Tuning a minibinder against a bacterial toxin

The target is a toxin from Alphaproteobacteria, or possibly one domain of it. Its binding site spans helices and neighbouring strands, where a patch of hydrophobic side chains is bordered by charged and polar ones.

Target sequence: MKQLRISPAALADLDRIWDYTAANWGDDQAERYLRKIQKACDDISTRRNSGSSAEHVRAGYRKMPVGSHLLFFRLADDGVTELMRILHQSMDVPAHLPKPE

The starting design, a 94-residue minibinder: DEEDEDGWIANFNVFFVLNFAKILIKNGSEGIPEKVKKQMKKEGFDSRDARQAIRLFKKKYPNPPKKYRKAVREVLKGMKEYLKEAEAEEAAAQ

All structures and binding effects here are computed, and none has been measured. At the start, the binder lays the loop residues W8 and I9 against the target around I6, while its first helix presents F12, F15 and F16 to the hydrophobic patch. Each round mutates the best design so far, called the reference, and is compared with it.

Round 1 tries I23->K, and the result is expected to be a stronger binder. In the binder's first helix, isoleucine rests against the target's acidic D27, whereas lysine forms a salt bridge with it. The binder's K26 gives up its own bridge to D27, so position 23 may be the better place for that charge. This variant becomes the reference.

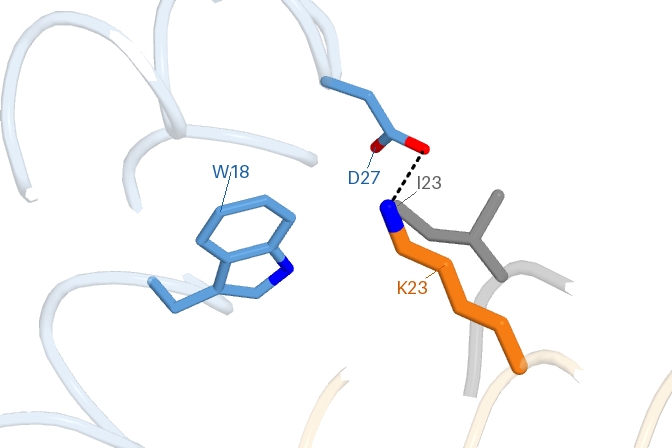
I23->K near target W18 and D27, with the old side chain gray, the new one orange and target residues blue. Here and below, any dashes link polar atoms that lie close in one sampled model; the text follows the consensus of the predictions, so the two can differ.

In round 2, I9->M gives what is expected to be a weaker binder. Methionine keeps the loop's backbone hydrogen bond to target I6 and still touches I6 and L11, so the contacts do not explain the loss. I9 stays.

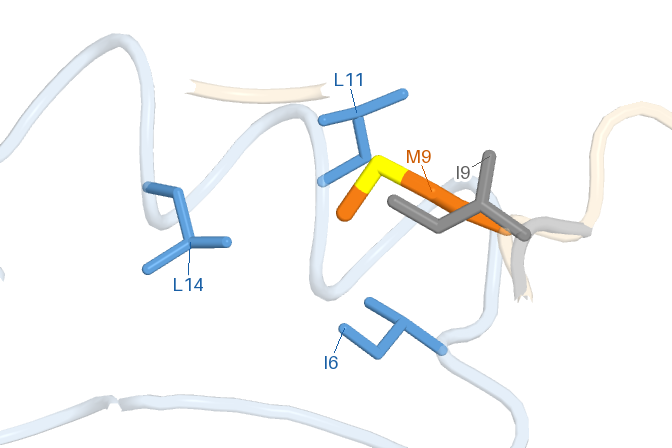
I9->M beside target I6, L11 and L14.

Round 3 combines F12->N + D49->I, and this design is expected to be a much weaker binder. In the reference, F12 nestles among target I6, L14, I37, Q38 and C41, and D49 pairs with target K2. The variant cannot be placed reliably on the target. Losing hydrophobic packing is a plausible cause, but the two mutations are not separated.

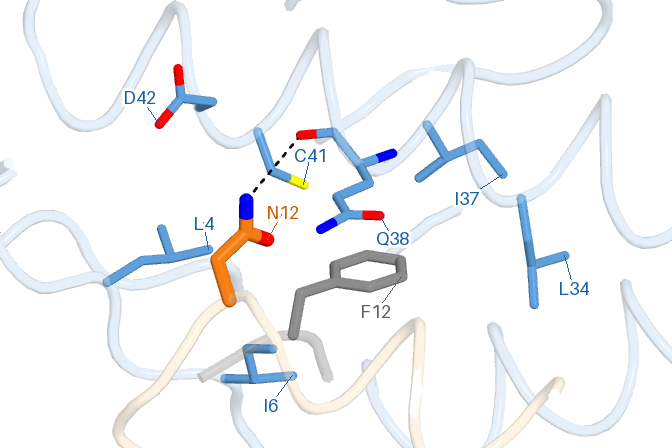
F12->N with nearby target residues including I6, I37, Q38 and C41.

With F15->Y, round 4 is expected to yield a weaker binder. Tyrosine keeps this helix position in contact with target L11, L14 and L34, but loses D15 and W18. The added hydroxyl may make the ring sit less comfortably, and the reference is unchanged.

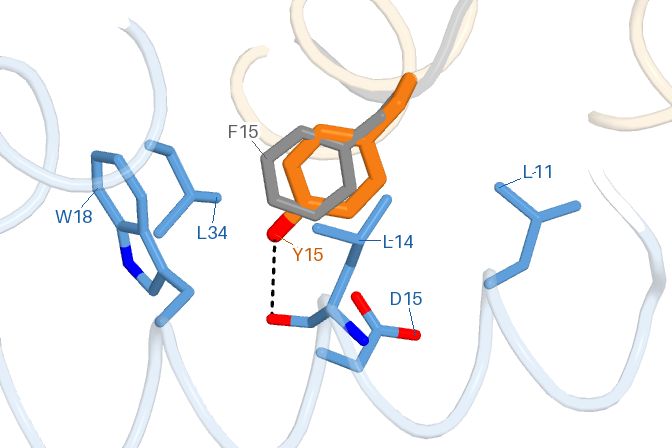
F15->Y among target L11, L14, D15, W18 and L34.

Round 5 brings A10->Q + Y68->E, expected to make a stronger binder. Alanine in the loop only grazes target K2 and L4, and glutamine adds just a brush with R5. Position 68, in the binder's fourth helix, has no lasting target contact either way, and the binder's F15 loses touch with target W18. The contacts leave the gain unexplained, but both mutations carry forward.

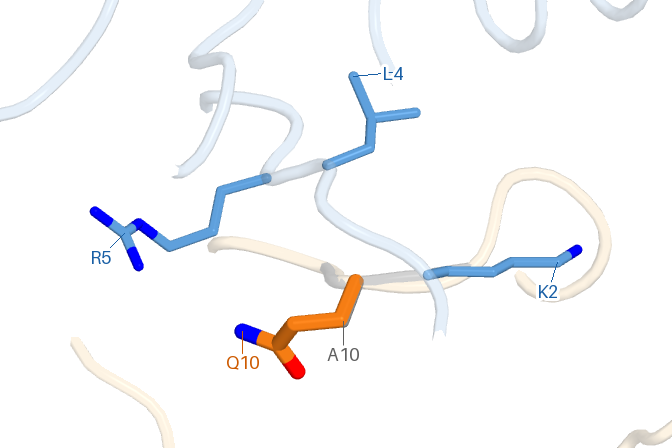
A10->Q near target K2, L4 and R5.

The round 6 variant, F12->I, is expected to be a weaker binder. Isoleucine still meets target I6, L14 and Q38 but no longer reaches I37 or C41. Being hydrophobic seems insufficient here without the reach of the ring, and F12 is retained.

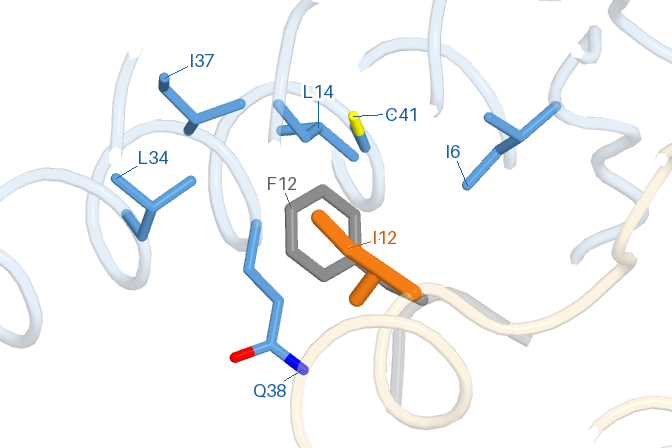
F12->I among target I6, L14, L34, I37, Q38 and C41.

Round 7 makes Q10->T, and a stronger binder is expected. Where glutamine skims the surface, threonine settles against target K2, and the binder's F15 regains target W18. A short, branched side chain may help steady the loop. T10 joins the reference.

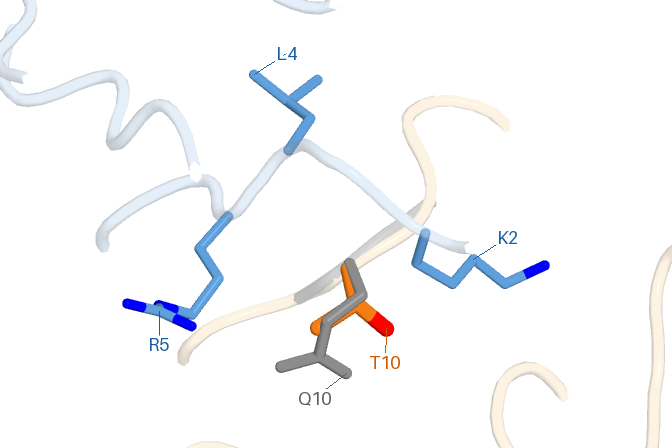
Q10->T beside target K2, L4 and R5.

I9->Y, in round 8, is expected to produce a much weaker binder. The backbone hydrogen bond to target I6 survives, but the side chain leaves I6 and keeps only L11. The binder's F15 also loses target L11, and its K23 loses the bridge to D27, suggesting that the bulky ring disturbs the fit beyond its own loop.

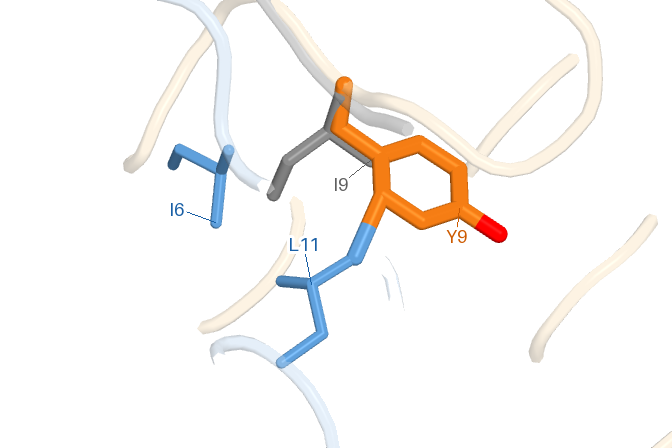
I9->Y next to target I6 and L11.

Round 9 tests T10->E + F12->S + N19->V, a design expected to be a much weaker binder. Glutamate loses target K2 and only grazes L4. Serine trades the ring's packing for a hydrogen bond to target D42, while valine touches target L14 and L34 as well as W18. The binder shifts on the target and its K23 bridge breaks. Removing F12 probably contributes, though no mutation is isolated here.

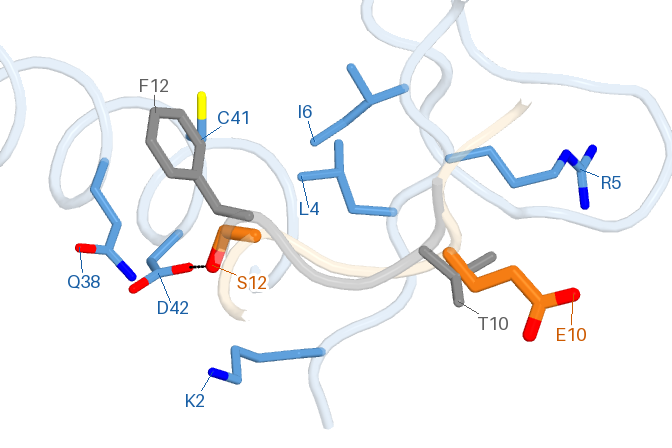
T10->E + F12->S with target residues including K2, L4, I6 and D42.

For round 10, E30->K + P65->K is expected to leave binding about the same. Neither loop position holds a contact with the target, before or after. A salt bridge appears between binder E43 and target R35 without evident benefit, and the reference stands.

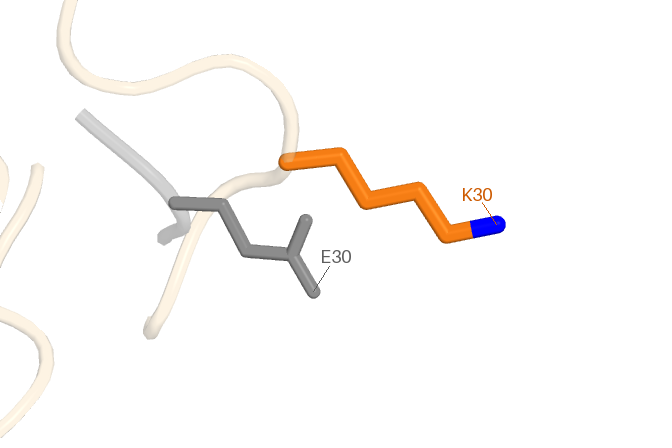
E30->K, with the old binder overlaid on the new pose and no target residue close enough to draw.

Round 11 introduces F12->P, and the variant is expected to be a much weaker binder. Proline touches target L4 and I6 but abandons L14, I37, Q38 and C41. It is small and lacks a backbone NH, so it may both leave a gap and distort the helix. New bridges from binder K22 and K60 to target D15 do not make up the difference.

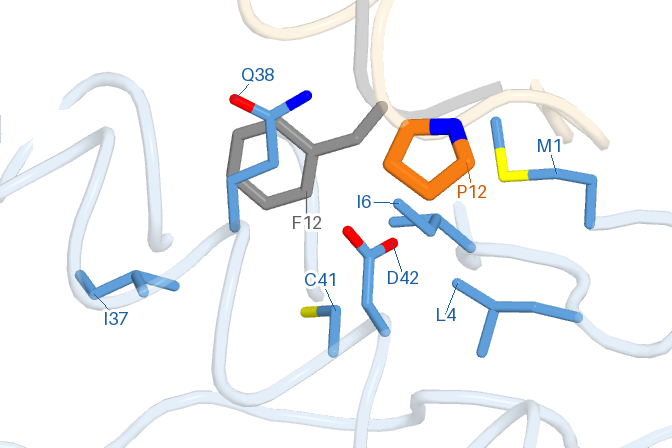
F12->P with target residues including L4, I6, I37, Q38 and C41.

In round 12, E3->D + F15->M + D46->E is expected to give a weaker binder. The shorter aspartate loses the bridge to target R5, and methionine keeps only target L11 and L14 from the ring's contacts. Binder positions 46 and 49 both stop pairing with target K2, and the K23 bridge goes too. Any of these losses could matter.

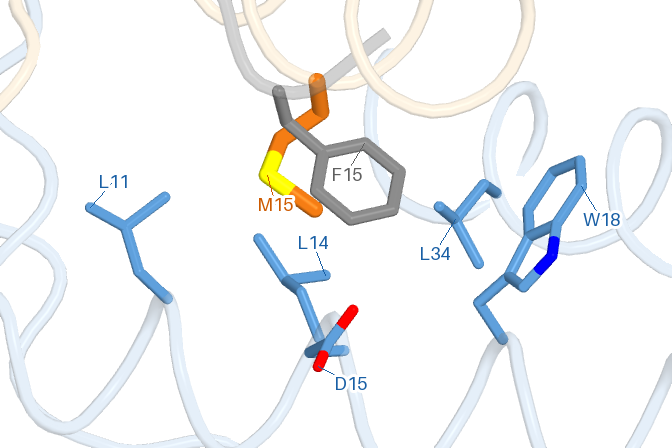
F15->M among target L11, L14, D15, W18 and L34.

Round 13 joins F15->W + F45->L + P65->K, and this design is expected to be a stronger binder. Tryptophan keeps the packing against target L11, L14, W18 and L34 and adds a hydrogen bond to D15, something its ring NH allows. Binder F16 also reaches target E31, K23 leans on target W18 and E43 bridges to target R35, while D46 lets go of target K2. Loop positions 45 and 65 have no steady target contact, so W15 is a likely but unproven source of the gain. All three mutations enter the reference.

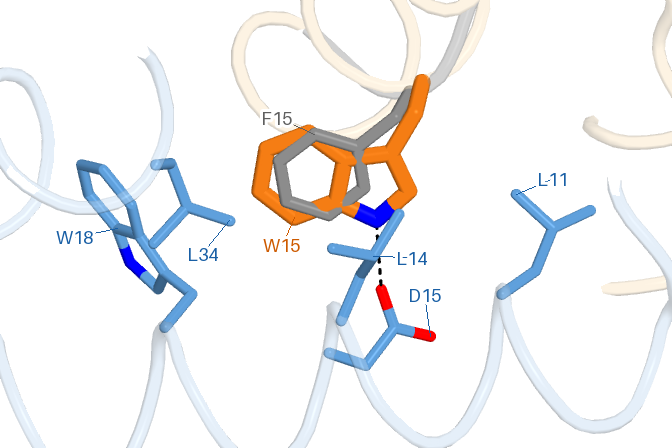
F15->W among target L11, L14, D15, W18 and L34.

With I9->Y + W15->H + E43->A in round 14, a much weaker binder is expected. Tyrosine again loses its packing against target I6, the smaller, more polar histidine keeps only target L14, and alanine cannot bridge to target R35. I9->Y was very costly alone, so the share owed to the others is unclear.

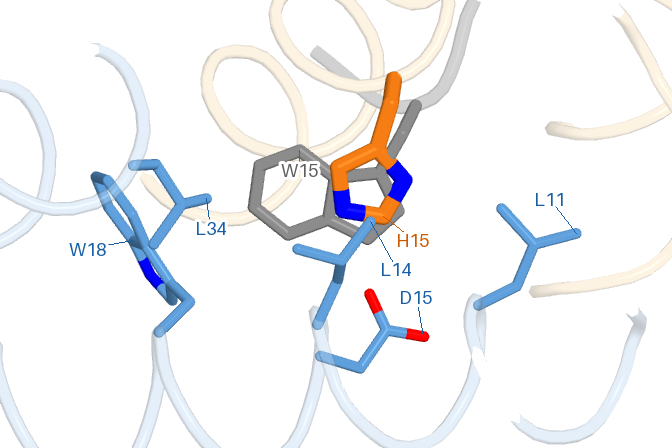
W15->H among target L11, L14, D15, W18 and L34.

Round 15 tries W8->Q + N19->H + E43->V, expected to make a weaker binder. Tryptophan spreads across target R5, I6, S7, P8, E82 and M84, whereas glutamine holds only R5. Histidine preserves the contact with target W18, but target R35 loses both its bridge to position 43 and its hydrogen bond to binder N13. Either region could account for the drop.

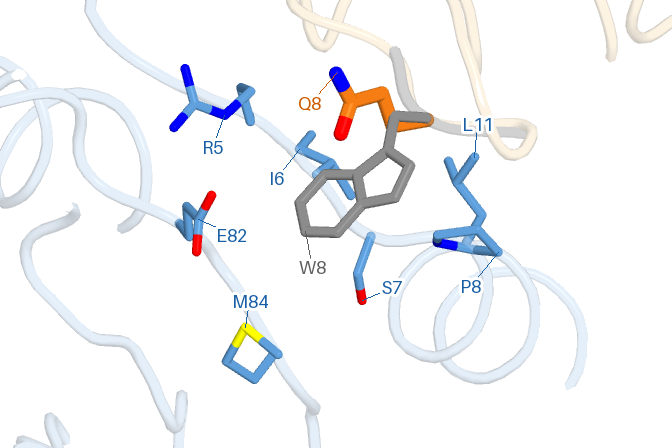
W8->Q with target residues including R5, I6, P8, E82 and M84.

In round 16, G7->M is expected to make neither a stronger nor a weaker binder. Glycine in this loop lightly touches target I6, P8 and L11, and methionine merely brushes P8 and L11. The added side chain appears to find little to grip, and it is not kept.

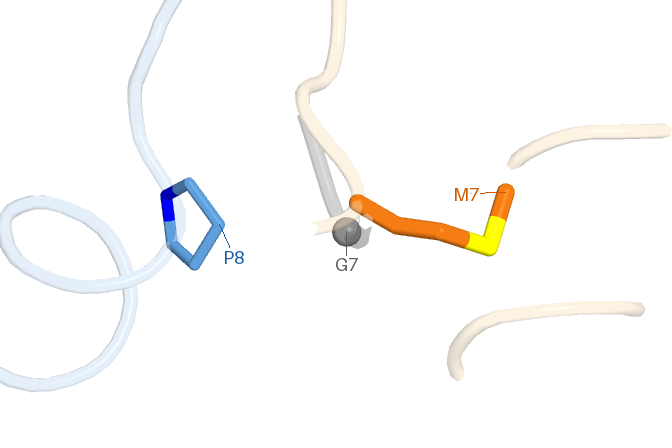
G7->M near target P8.

The best design overall comes from round 13 and is expected to be a much stronger binder than the start. It carries A10->T + F15->W + I23->K + F45->L + P65->K + Y68->E.

Its sequence: DEEDEDGWITNFNVWFVLNFAKKLIKNGSEGIPEKVKKQMKKEGLDSRDARQAIRLFKKKYPNPKKKERKAVREVLKGMKEYLKEAEAEEAAAQ

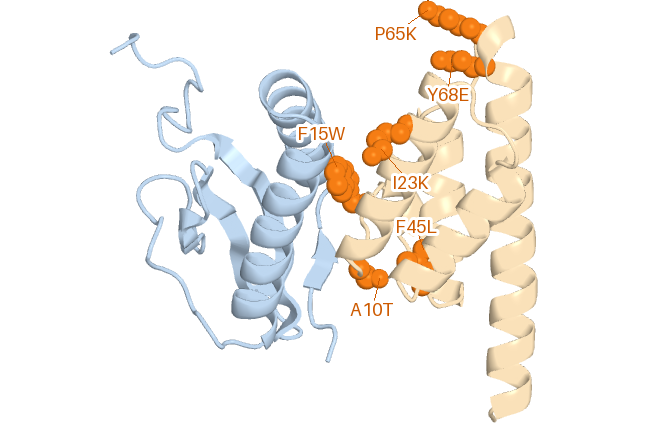
The whole final complex, with the target pale blue, the binder pale orange and side chains that differ from the start as orange spheres.

Against this target, the predictions favor a closely fitted aromatic core. Binder position 12 does best with phenylalanine reaching target I37 and C41, and position 15 with tryptophan, which packs against the target's leucines and W18 while hydrogen bonding to D15. The binder's F16 completes that face, and its loop is best served by a broad ring at 8, isoleucine at 9 and a compact threonine at 10.

Around the core, the favored design matches charges: binder K23 with target D27, K22 with D19, K60 with D15 and E43 with R35. The predictions argue against smaller or polar residues or proline at 12, methionine or tyrosine at 9, and tyrosine at 15. Methionine and histidine at 15 also look poor, though they appear only alongside other mutations.